Mutations in a minibinder against a Micromonospora STAS domain-containing protein

The target is a STAS domain-containing protein from Micromonospora.

Target sequence: MSILEQPTRQHAQPTRHDAQPTLQHAKPAKPIMTLDLQNDRNAPLIAVSGEVDMSTAHLISELAEHVITRRPARLVLDLSGVTFFSAHGISALLRTQRAAESAEVTLALRAAAPCVTYLLAVTSAGINLDIPVANASR

Starting binder sequence: PPGLRLVEKKEDEDGNTLTIYFDEEKVSLRAEIELREGSSSKLVVRNLPVDSEEEMRDIVRFLKSLI

The two are predicted to dock like this:
Amino acid sequence: MSILEQPTRQHAQPTRHDAQPTLQHAKPAKPIMTLDLQNDRNAPLIAVSGEVDMSTAHLISELAEHVITRRPARLVLDLSGVTFFSAHGISALLRTQRAAESAEVTLALRAAAPCVTYLLAVTSAGINLDIPVANASR
Amino acid sequence: PPGLRLVEKKEDEDGNTLTIYFDEEKVSLRAEIELREGSSSKLVVRNLPVDSEEEMRDIVRFLKSLI
């Protein structure tokens, strides 16, 4: 067993909430987002998983700005795990791009979920996606 | 939590909590933010590498600014 992931294929029932009348703290659950900073070689990587919305998007830019204060040559974003991406996500990416440009850090997008690429395309947000150049022998 | 040492816990006026752990195996910090209004809502920032005491102080300050 080389992987410690737990497959749960048995009896995963979706929750049904025929709510009881004693509702006192029932509030919509907020989406879960995870940020993972990977110190990979010359280019730190931030991987985003989950939902990017009004309550979570700013954490992406704040973590990225923290990394940018260390002046790496590049900062890599991996948005392939994003399951929801709103306009607040676009704002966070623009804020990150501005911080990177001011610090002369190259911002690269390694991967993006379809919801992210769609919204980037339709908004024409001016986000420069620097495709990592191959480690060519130039 | 196993393998994580508690570094700091902070609560803001809205009842949100920030808990900061140190992962000795990875030599890194992990932060968890729990929102009071949605007890099932949790945001996790993990694997913030720490290379020095000064860097640890800077990262903790940054994490505290998240709430």
């Amino acid at each position: 067993m080389s992987i410690l992931e737990q497959p749960t294929r048995q009896h995963a029932q979706p929750t049904r909430h025929d709510a009881q009348p004693t509702l006192q703290h029932a509030k919509p659950a907020k989406p879960i987002m995870t940020l993972d900073l990977q110190n990979d070689r010359n280019a730190p990587l931030i991987a985003v998983s989950g939902e990017v919305d009004m309550s979570t998007a700013h954490l992406i830019s704040e973590l990225a700005e923290h990394v940018i204060t260390r002046r790496p040559a590049r900062l890599v974003l991996d948005l392939s795990g994003v399951t929801f991406f709103s306009a607040h996500g676009i704002s966070a990416l623009l804020r990150t791009q501005r911080a990177a440009e001011s610090a002369e850090v190259t911002l690269a997008l390694r991967a993006a979920a379809p919801c992210v690429t769609y919204l980037l395309a339709v908004t024409s947000a001016g986000i420069n996606l620097d495709i990592p150049v191959a480690n060519a022998s130039r | 939590p196993p393998g994580l040492r508690l570094v700091e816990k902070k609560e803001d006026e809205d009842g949100n909590t920030l808990t900061i752990y140190f992962d000795e195996e990875k030599v890194s910090l992990r932060a968890e933010i729990e929102l009071r209004e949605g007890s099932s809502s949790k945001l996790v920032v993990r694997n913030l590498p720490v290379d020095s005491e000064e860097e640890m102080r800077d990262i903790v300050r940054f994490l505290k600014s998240l709430i």

All structures and effects described here are predicted by computation rather than measured, and real binding may differ.

The first mutant is Ile59His, in the binder's helix, where the isoleucine only grazes the target's His66. The modelled interface improves greatly, and the mutation is kept. In a shifted pose, His59 lies against His66 and hydrogen bonds to both it and target Arg70, while the binder's Asp58 gains a salt bridge to Arg70. A polar ring probably suits these partners better than a branched hydrocarbon.

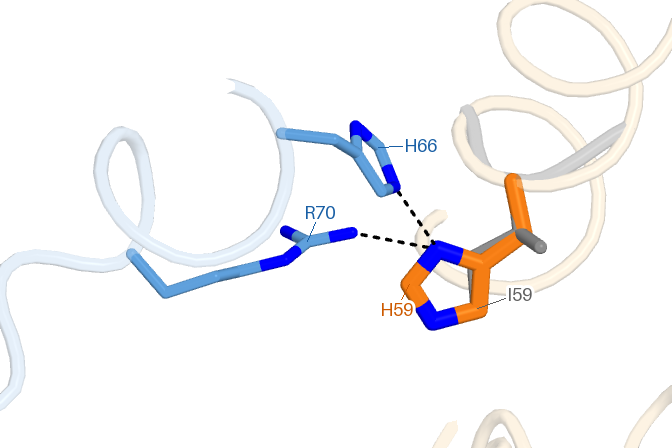
Ile59His beside target His66 and Arg70, with the old binder laid onto the new pose, the old side chain gray, the new one orange and target residues blue. The close-ups each come from a single predicted structure, whose polar contacts are dashed; only those that persist from model to model count as bonds in the text.

One turn along the helix, Phe62Gln replaces a ring that rests on the target's Glu62, Leu63 and His66. The change is predicted to weaken binding and is dropped. The binder takes a different pose in which Gln62 has no lasting partner, suggesting that the ring helps hold the two helices together.

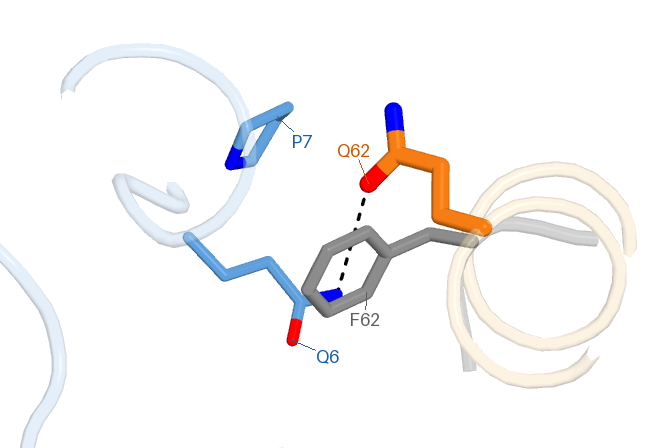
Phe62Gln with target Gln6 and Pro7, the old binder superposed on the new pose.

Phe62Ser puts a small hydroxyl side chain in place of the same ring. The calculation strongly disfavors it. Again the binder sits differently, and residue 62 makes no stable contact. Serine presumably has too little nonpolar surface to cover the patch around target Leu63.

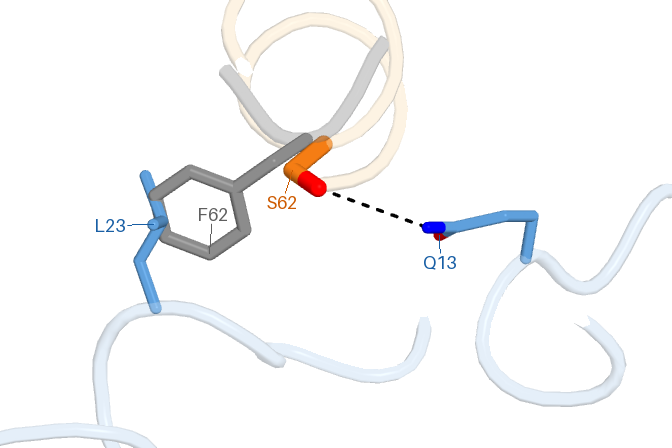
Phe62Ser with target Gln13 and Leu23, the old binder superposed on the new pose.

On the binder's fourth strand, Asn47Arg changes a residue that hydrogen bonds to target Asp36. This is predicted to be highly deleterious. An arginine might be expected to pair with the aspartate, but it ends up against target Ile32 in a different pose. Its length may be hard to accommodate where the short amide fits.

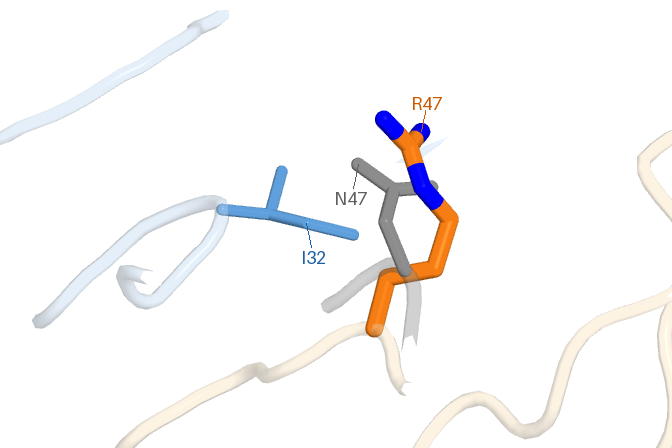
Asn47Arg with target Ile32, the old binder laid onto the new pose.

The next mutant combines Leu4Phe, at a loop position with no regular target contact, and Phe62Ile, at the ring touching target Glu62, Leu63 and His66. The modelled interface deteriorates severely. No reliable pose emerges, so there are no new contacts to interpret. The earlier single mutations cast suspicion on position 62, though the two changes are not separated.

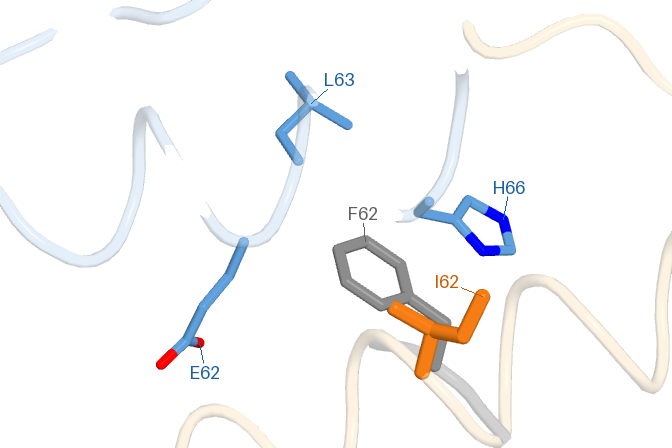
Phe62Ile with target Glu62, Leu63 and His66, the mutant laid onto the earlier design's pose.

Phe62Leu, made alone, offers those same target residues an aliphatic side chain in place of the aromatic one. It is predicted to weaken binding greatly, and the binder cannot be placed with confidence. Hydrophobicity alone appears insufficient here, and the breadth and flatness of the ring probably matter.

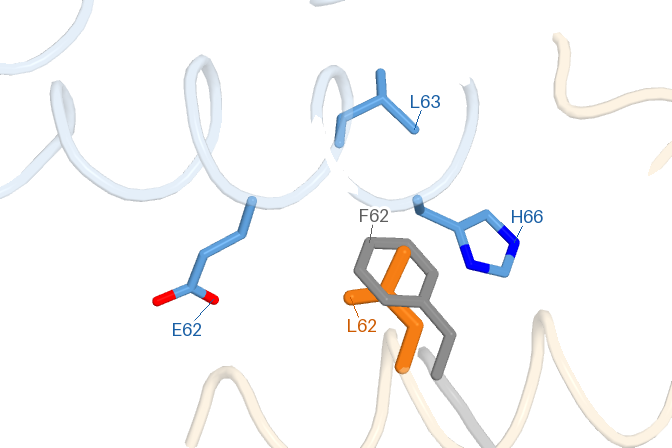
Phe62Leu beside target Glu62, Leu63 and His66.

Leu4Tyr with Phe62Met again alters both the noncontacting loop residue and the ring on the target helix. The pair is predicted to be very damaging, and the binder's position is left uncertain. Flexible methionine may be a poor substitute for a rigid ring, but an effect of Tyr4 cannot be excluded.

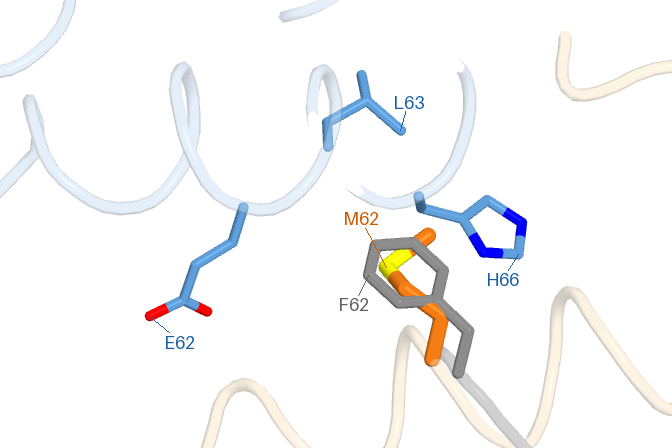
Phe62Met beside target Glu62, Leu63 and His66.

Asn47Met removes the amide that hydrogen bonds to target Asp36. The predicted effect is neutral, and the best design so far keeps its asparagine. The pose shifts, Met47 leans on target Leu37, and the binder's Leu48 gains a backbone hydrogen bond with target Asn39. These gains plausibly offset the lost bond.

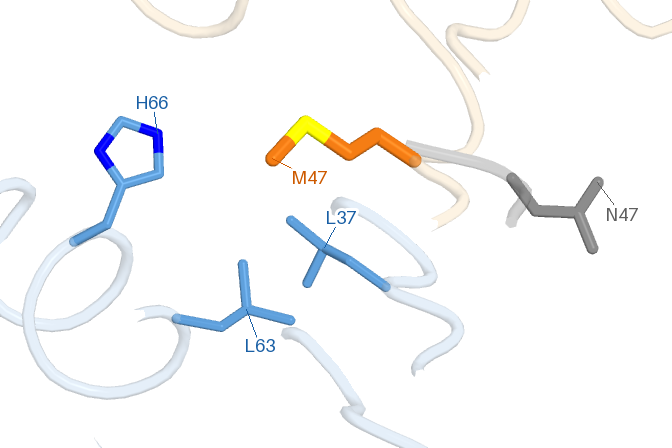
Asn47Met with target Leu37, Leu63 and His66, the old binder laid onto the new pose.

His59Glu puts a carboxylate where the histidine engages target His66 and Arg70. The modelled interface deteriorates sharply. Despite the prospect of a salt bridge with Arg70, the binder adopts another pose and Glu59 holds on to nothing. Lost packing on His66 may contribute, as may crowding of negative charge beside the binder's own Glu55 and Asp58.

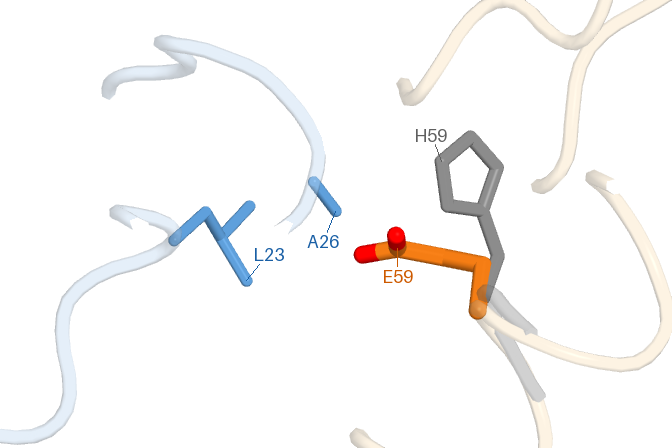
His59Glu with target Leu23 and Ala26, the old binder superposed on the new pose.

Val44Tyr enlarges a fourth-strand residue that touches target Pro31 and Thr34 and pairs its backbone with target Met33 and Leu35. The calculation disfavors this mutant. The backbone bonds and the Thr34 contact survive, and binder Asn47 gains a hydrogen bond to the backbone of target Leu37, but the Pro31 contact is lost. Compact valine seems to fit this spot better.

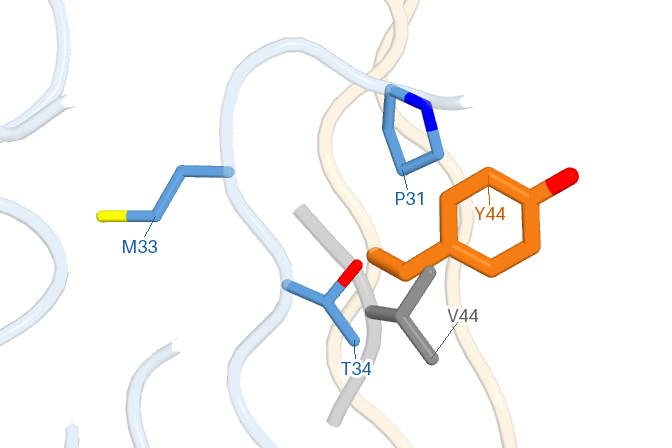
Val44Tyr beside target Pro31, Met33 and Thr34.

Val44Leu and Phe62Thr together change that strand residue and the ring lying on target Glu62, Leu63 and His66. A large loss of binding is predicted. In a different pose, Leu44 touches only target Pro31, without its backbone pairing, and Thr62 finds no steady partner. Both the strand and helix contacts are disturbed, and the share of each mutation is unknown.

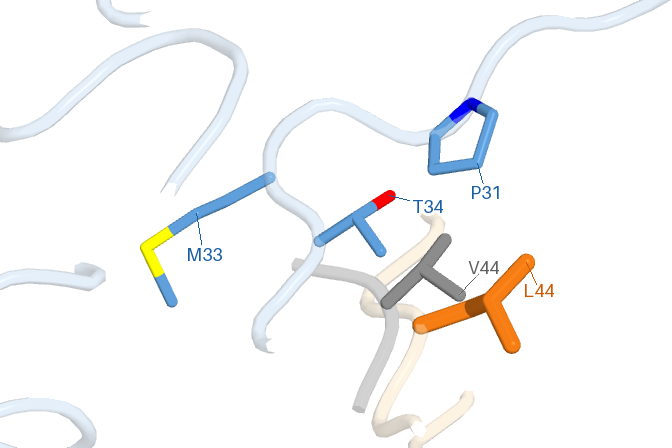
Val44Leu beside target Pro31, Met33 and Thr34.

Val44Lys comes with Pro49Leu, changing the valine paired with target Met33 and Leu35 and a proline that just brushes target Leu37 and Asn39. The combination is strongly disfavored by the calculation. Lys44 retains only the backbone bond to Leu35, Leu49 meets target Arg41, and binder Arg46 stops packing against target Asp36. The strand appears to fit less closely, through either mutation or both.

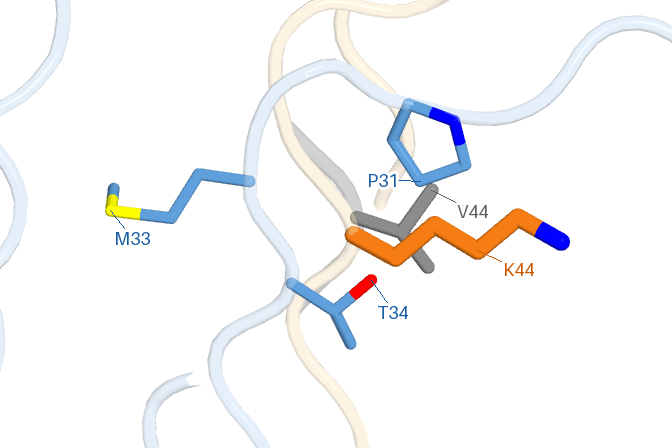
Val44Lys beside target Pro31, Met33 and Thr34.

In the mutant carrying Glu37Lys and Glu55Tyr, two binder acids are replaced: the first bonds through its backbone to target His25, and the second forms a salt bridge with target Arg70. This is predicted to be highly damaging, and no trustworthy pose results. Tyrosine cannot supply the charge that pairs with Arg70, which is one possible cause, but the charge reversal at binder position 37 may also count.

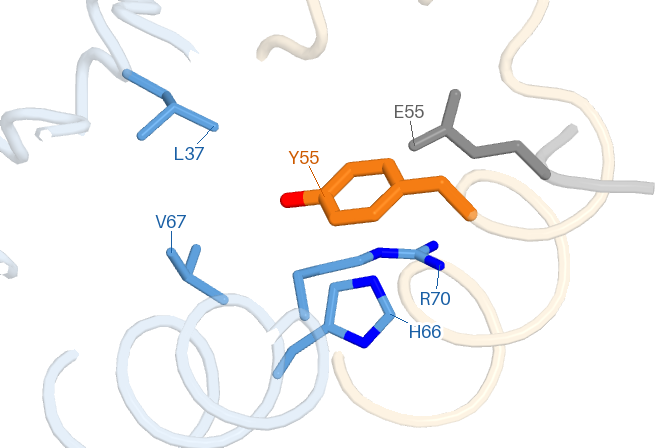
Glu55Tyr with target Leu37, His66, Val67 and Arg70, the mutant laid onto the earlier design's pose.

Gly38Asn adds a side chain to a binder loop residue whose backbone hydrogen bonds to target His25. It is predicted to be beneficial and joins His59 in the best design so far. The pose shifts and Asn38 makes no persistent contact with the target, so the contacts do not explain the gain. A change in the loop's preferred shape is one possibility.

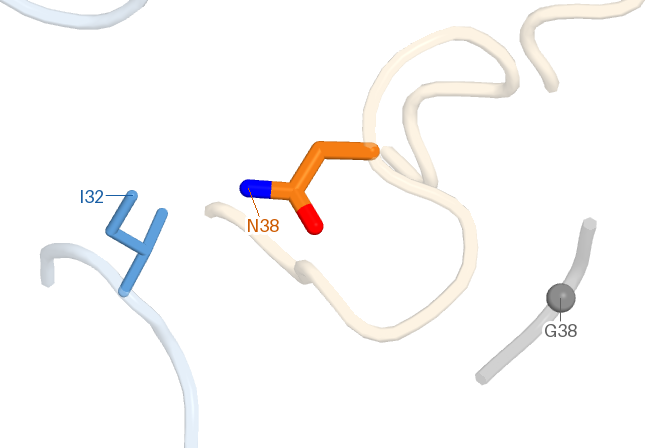
Gly38Asn with target Ile32, the old binder laid onto the new pose.

Arg46His alters a strand residue that lies on target Thr34 and Asp36, forms a salt bridge with that aspartate, and shares backbone hydrogen bonds with target Leu35 and Leu37. Predicted binding weakens greatly. His46 preserves the backbone bonds and still touches Asp36, but the salt bridge and the Thr34 contact disappear. The likely cost is that these are lost with nothing gained in return.

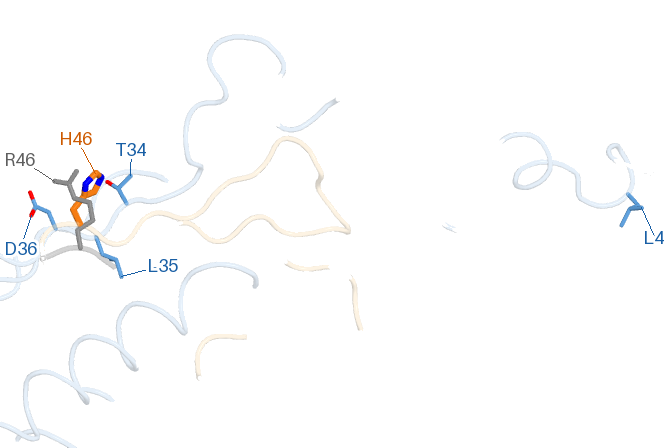
Arg46His with target Leu4, Thr34, Leu35 and Asp36.

Glu55Lys reverses the charge of the helix residue that rests against target Arg70 and forms a salt bridge with it. The mutation is predicted to be strongly deleterious. In a shifted pose, Lys55 lies close to Arg70, so an attraction has probably become a repulsion.

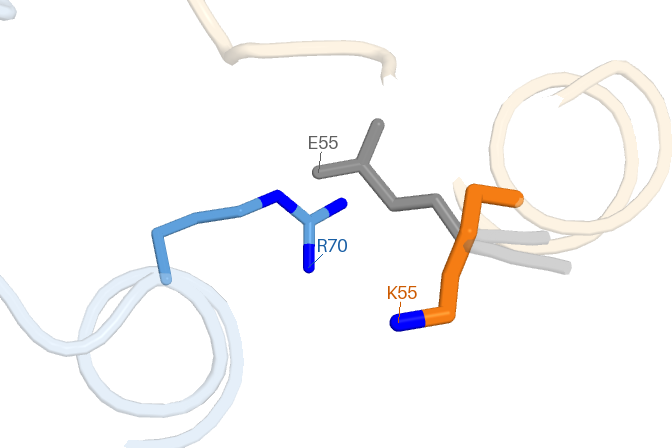
Glu55Lys beside target Arg70.

Pro49Asn is paired with Phe62Tyr. The proline now sits against target Leu37 and Asn39, and the phenylalanine against target Glu62, Leu63 and His66. The modelled interface deteriorates by a wide margin. As the pose shifts, Asn49 keeps only the Asn39 contact, whereas Tyr62 retains the ring's partners and adds a hydrogen bond to the Leu63 backbone. Either the lost packing on Leu37 or the need to accommodate the hydroxyl could be responsible.

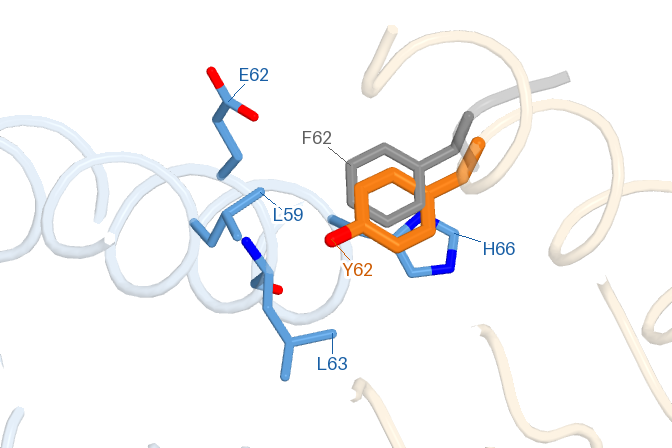
Phe62Tyr beside target Leu59, Glu62, Leu63 and His66.

Pro1Ser and Arg46Ile change the binder's first residue, which has no consistent target contact, and the arginine that engages target Thr34 and Asp36 and pairs with the backbone of target Leu35 and Leu37. The mutant is predicted to strengthen binding greatly, and both mutations are carried forward. The pose shifts, Ile46 settles against target Leu35, and binder Val44 loses its backbone bond to that residue. The binder's Lys42 now touches target Ile32 and forms a salt bridge with target Asp53, while the binder's own Leu35 meets target Ser55. A hydrophobic, beta-branched residue may encourage a new strand alignment that histidine does not, although the effect of Ile46 is not isolated from that of Ser1.

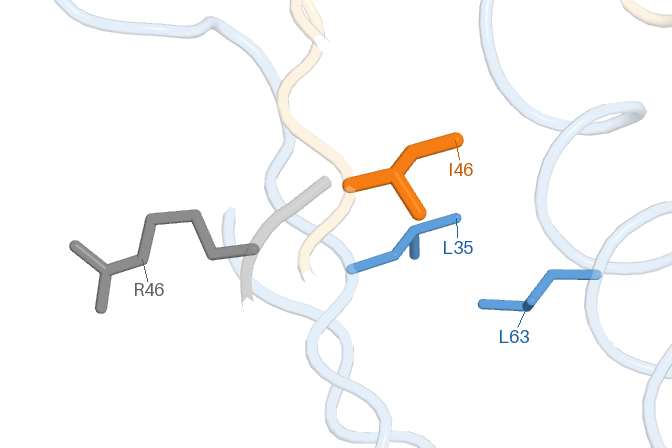
Arg46Ile with target Leu35 and Leu63, the old binder superposed on the new pose.

Leu43Tyr is combined with His59Met. The leucine touches target Ala29 and Pro31 and pairs with the backbone of target Ile32, while the histidine rests on target His66 and hydrogen bonds to it. The pair is predicted to be tolerated, without a clear gain, and is not kept. Tyr43 reproduces the leucine's contacts, and Met59 still lies on His66. Binder Asp58 picks up a hydrogen bond to His66, perhaps compensating for the histidine's, while binder Asp51 loses one to target Asn39.

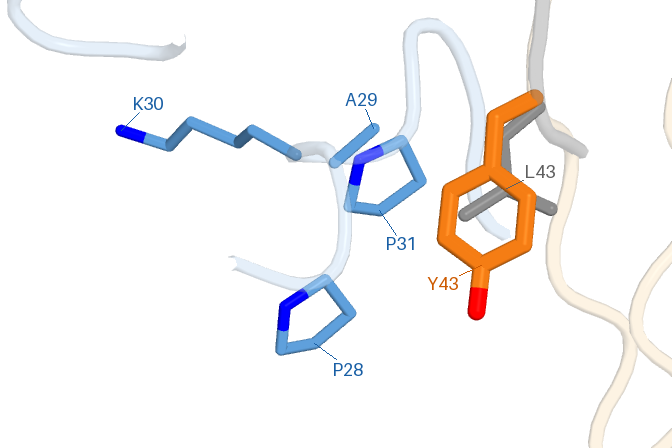
Leu43Tyr beside target Pro28, Ala29, Lys30 and Pro31.

The best design overall carries Pro1Ser, Gly38Asn, Arg46Ile and Ile59His. The calculation favors it greatly over the start, and its interface is predicted with confidence.

Final binder sequence: SPGLRLVEKKEDEDGNTLTIYFDEEKVSLRAEIELRENSSSKLVVINLPVDSEEEMRDHVRFLKSLI

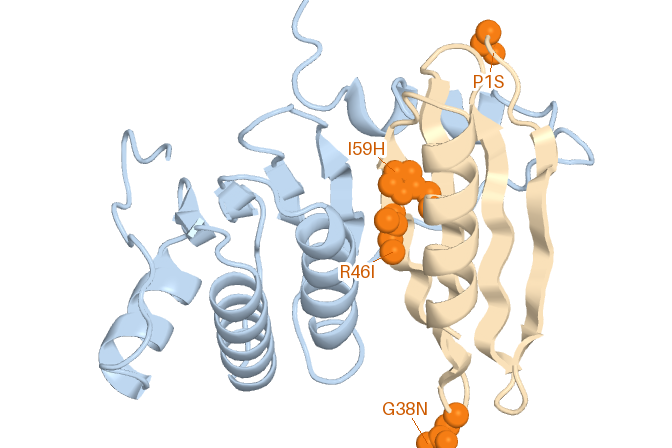
The whole final complex, with the target pale blue, the binder pale orange and the side chains that differ from the start as orange spheres.

The predictions favor a binder that pairs a strand with target residues 32 to 37 and lays a helix along target Leu59 to Arg70. In the final design, binder Val45 and Asn47 make the backbone bonds earlier made by residues 44 and 46, a slip of one residue. Because side chains alternate along a strand, this changes what each one faces. Binder Val44, Ile46 and Leu48 present aliphatic groups to target Met33, Leu35, Leu37, Leu59 and Leu63, with binder Leu43 and Pro49 packing at either end. Polar contacts flank them: a positive Lys42 for target Asp53, and the short amide of Asn47 for target Asp36.

On the binder's helix, the calculation favors phenylalanine at 62, an acid at 55 facing target Arg70, and a residue at 59 that packs well on target His66. Histidine serves there, and methionine is tolerated alongside Leu43Tyr. In the loop, asparagine is favored over glycine at binder position 38, with no contact to explain it.

The predictions argue against glutamine, serine or leucine at binder position 62, lysine at 55 and glutamate at 59. They also disfavor tyrosine at 44, histidine at 46 and arginine at 47, though these strand results come from the earlier alignment and may not hold once the side chains face different neighbors.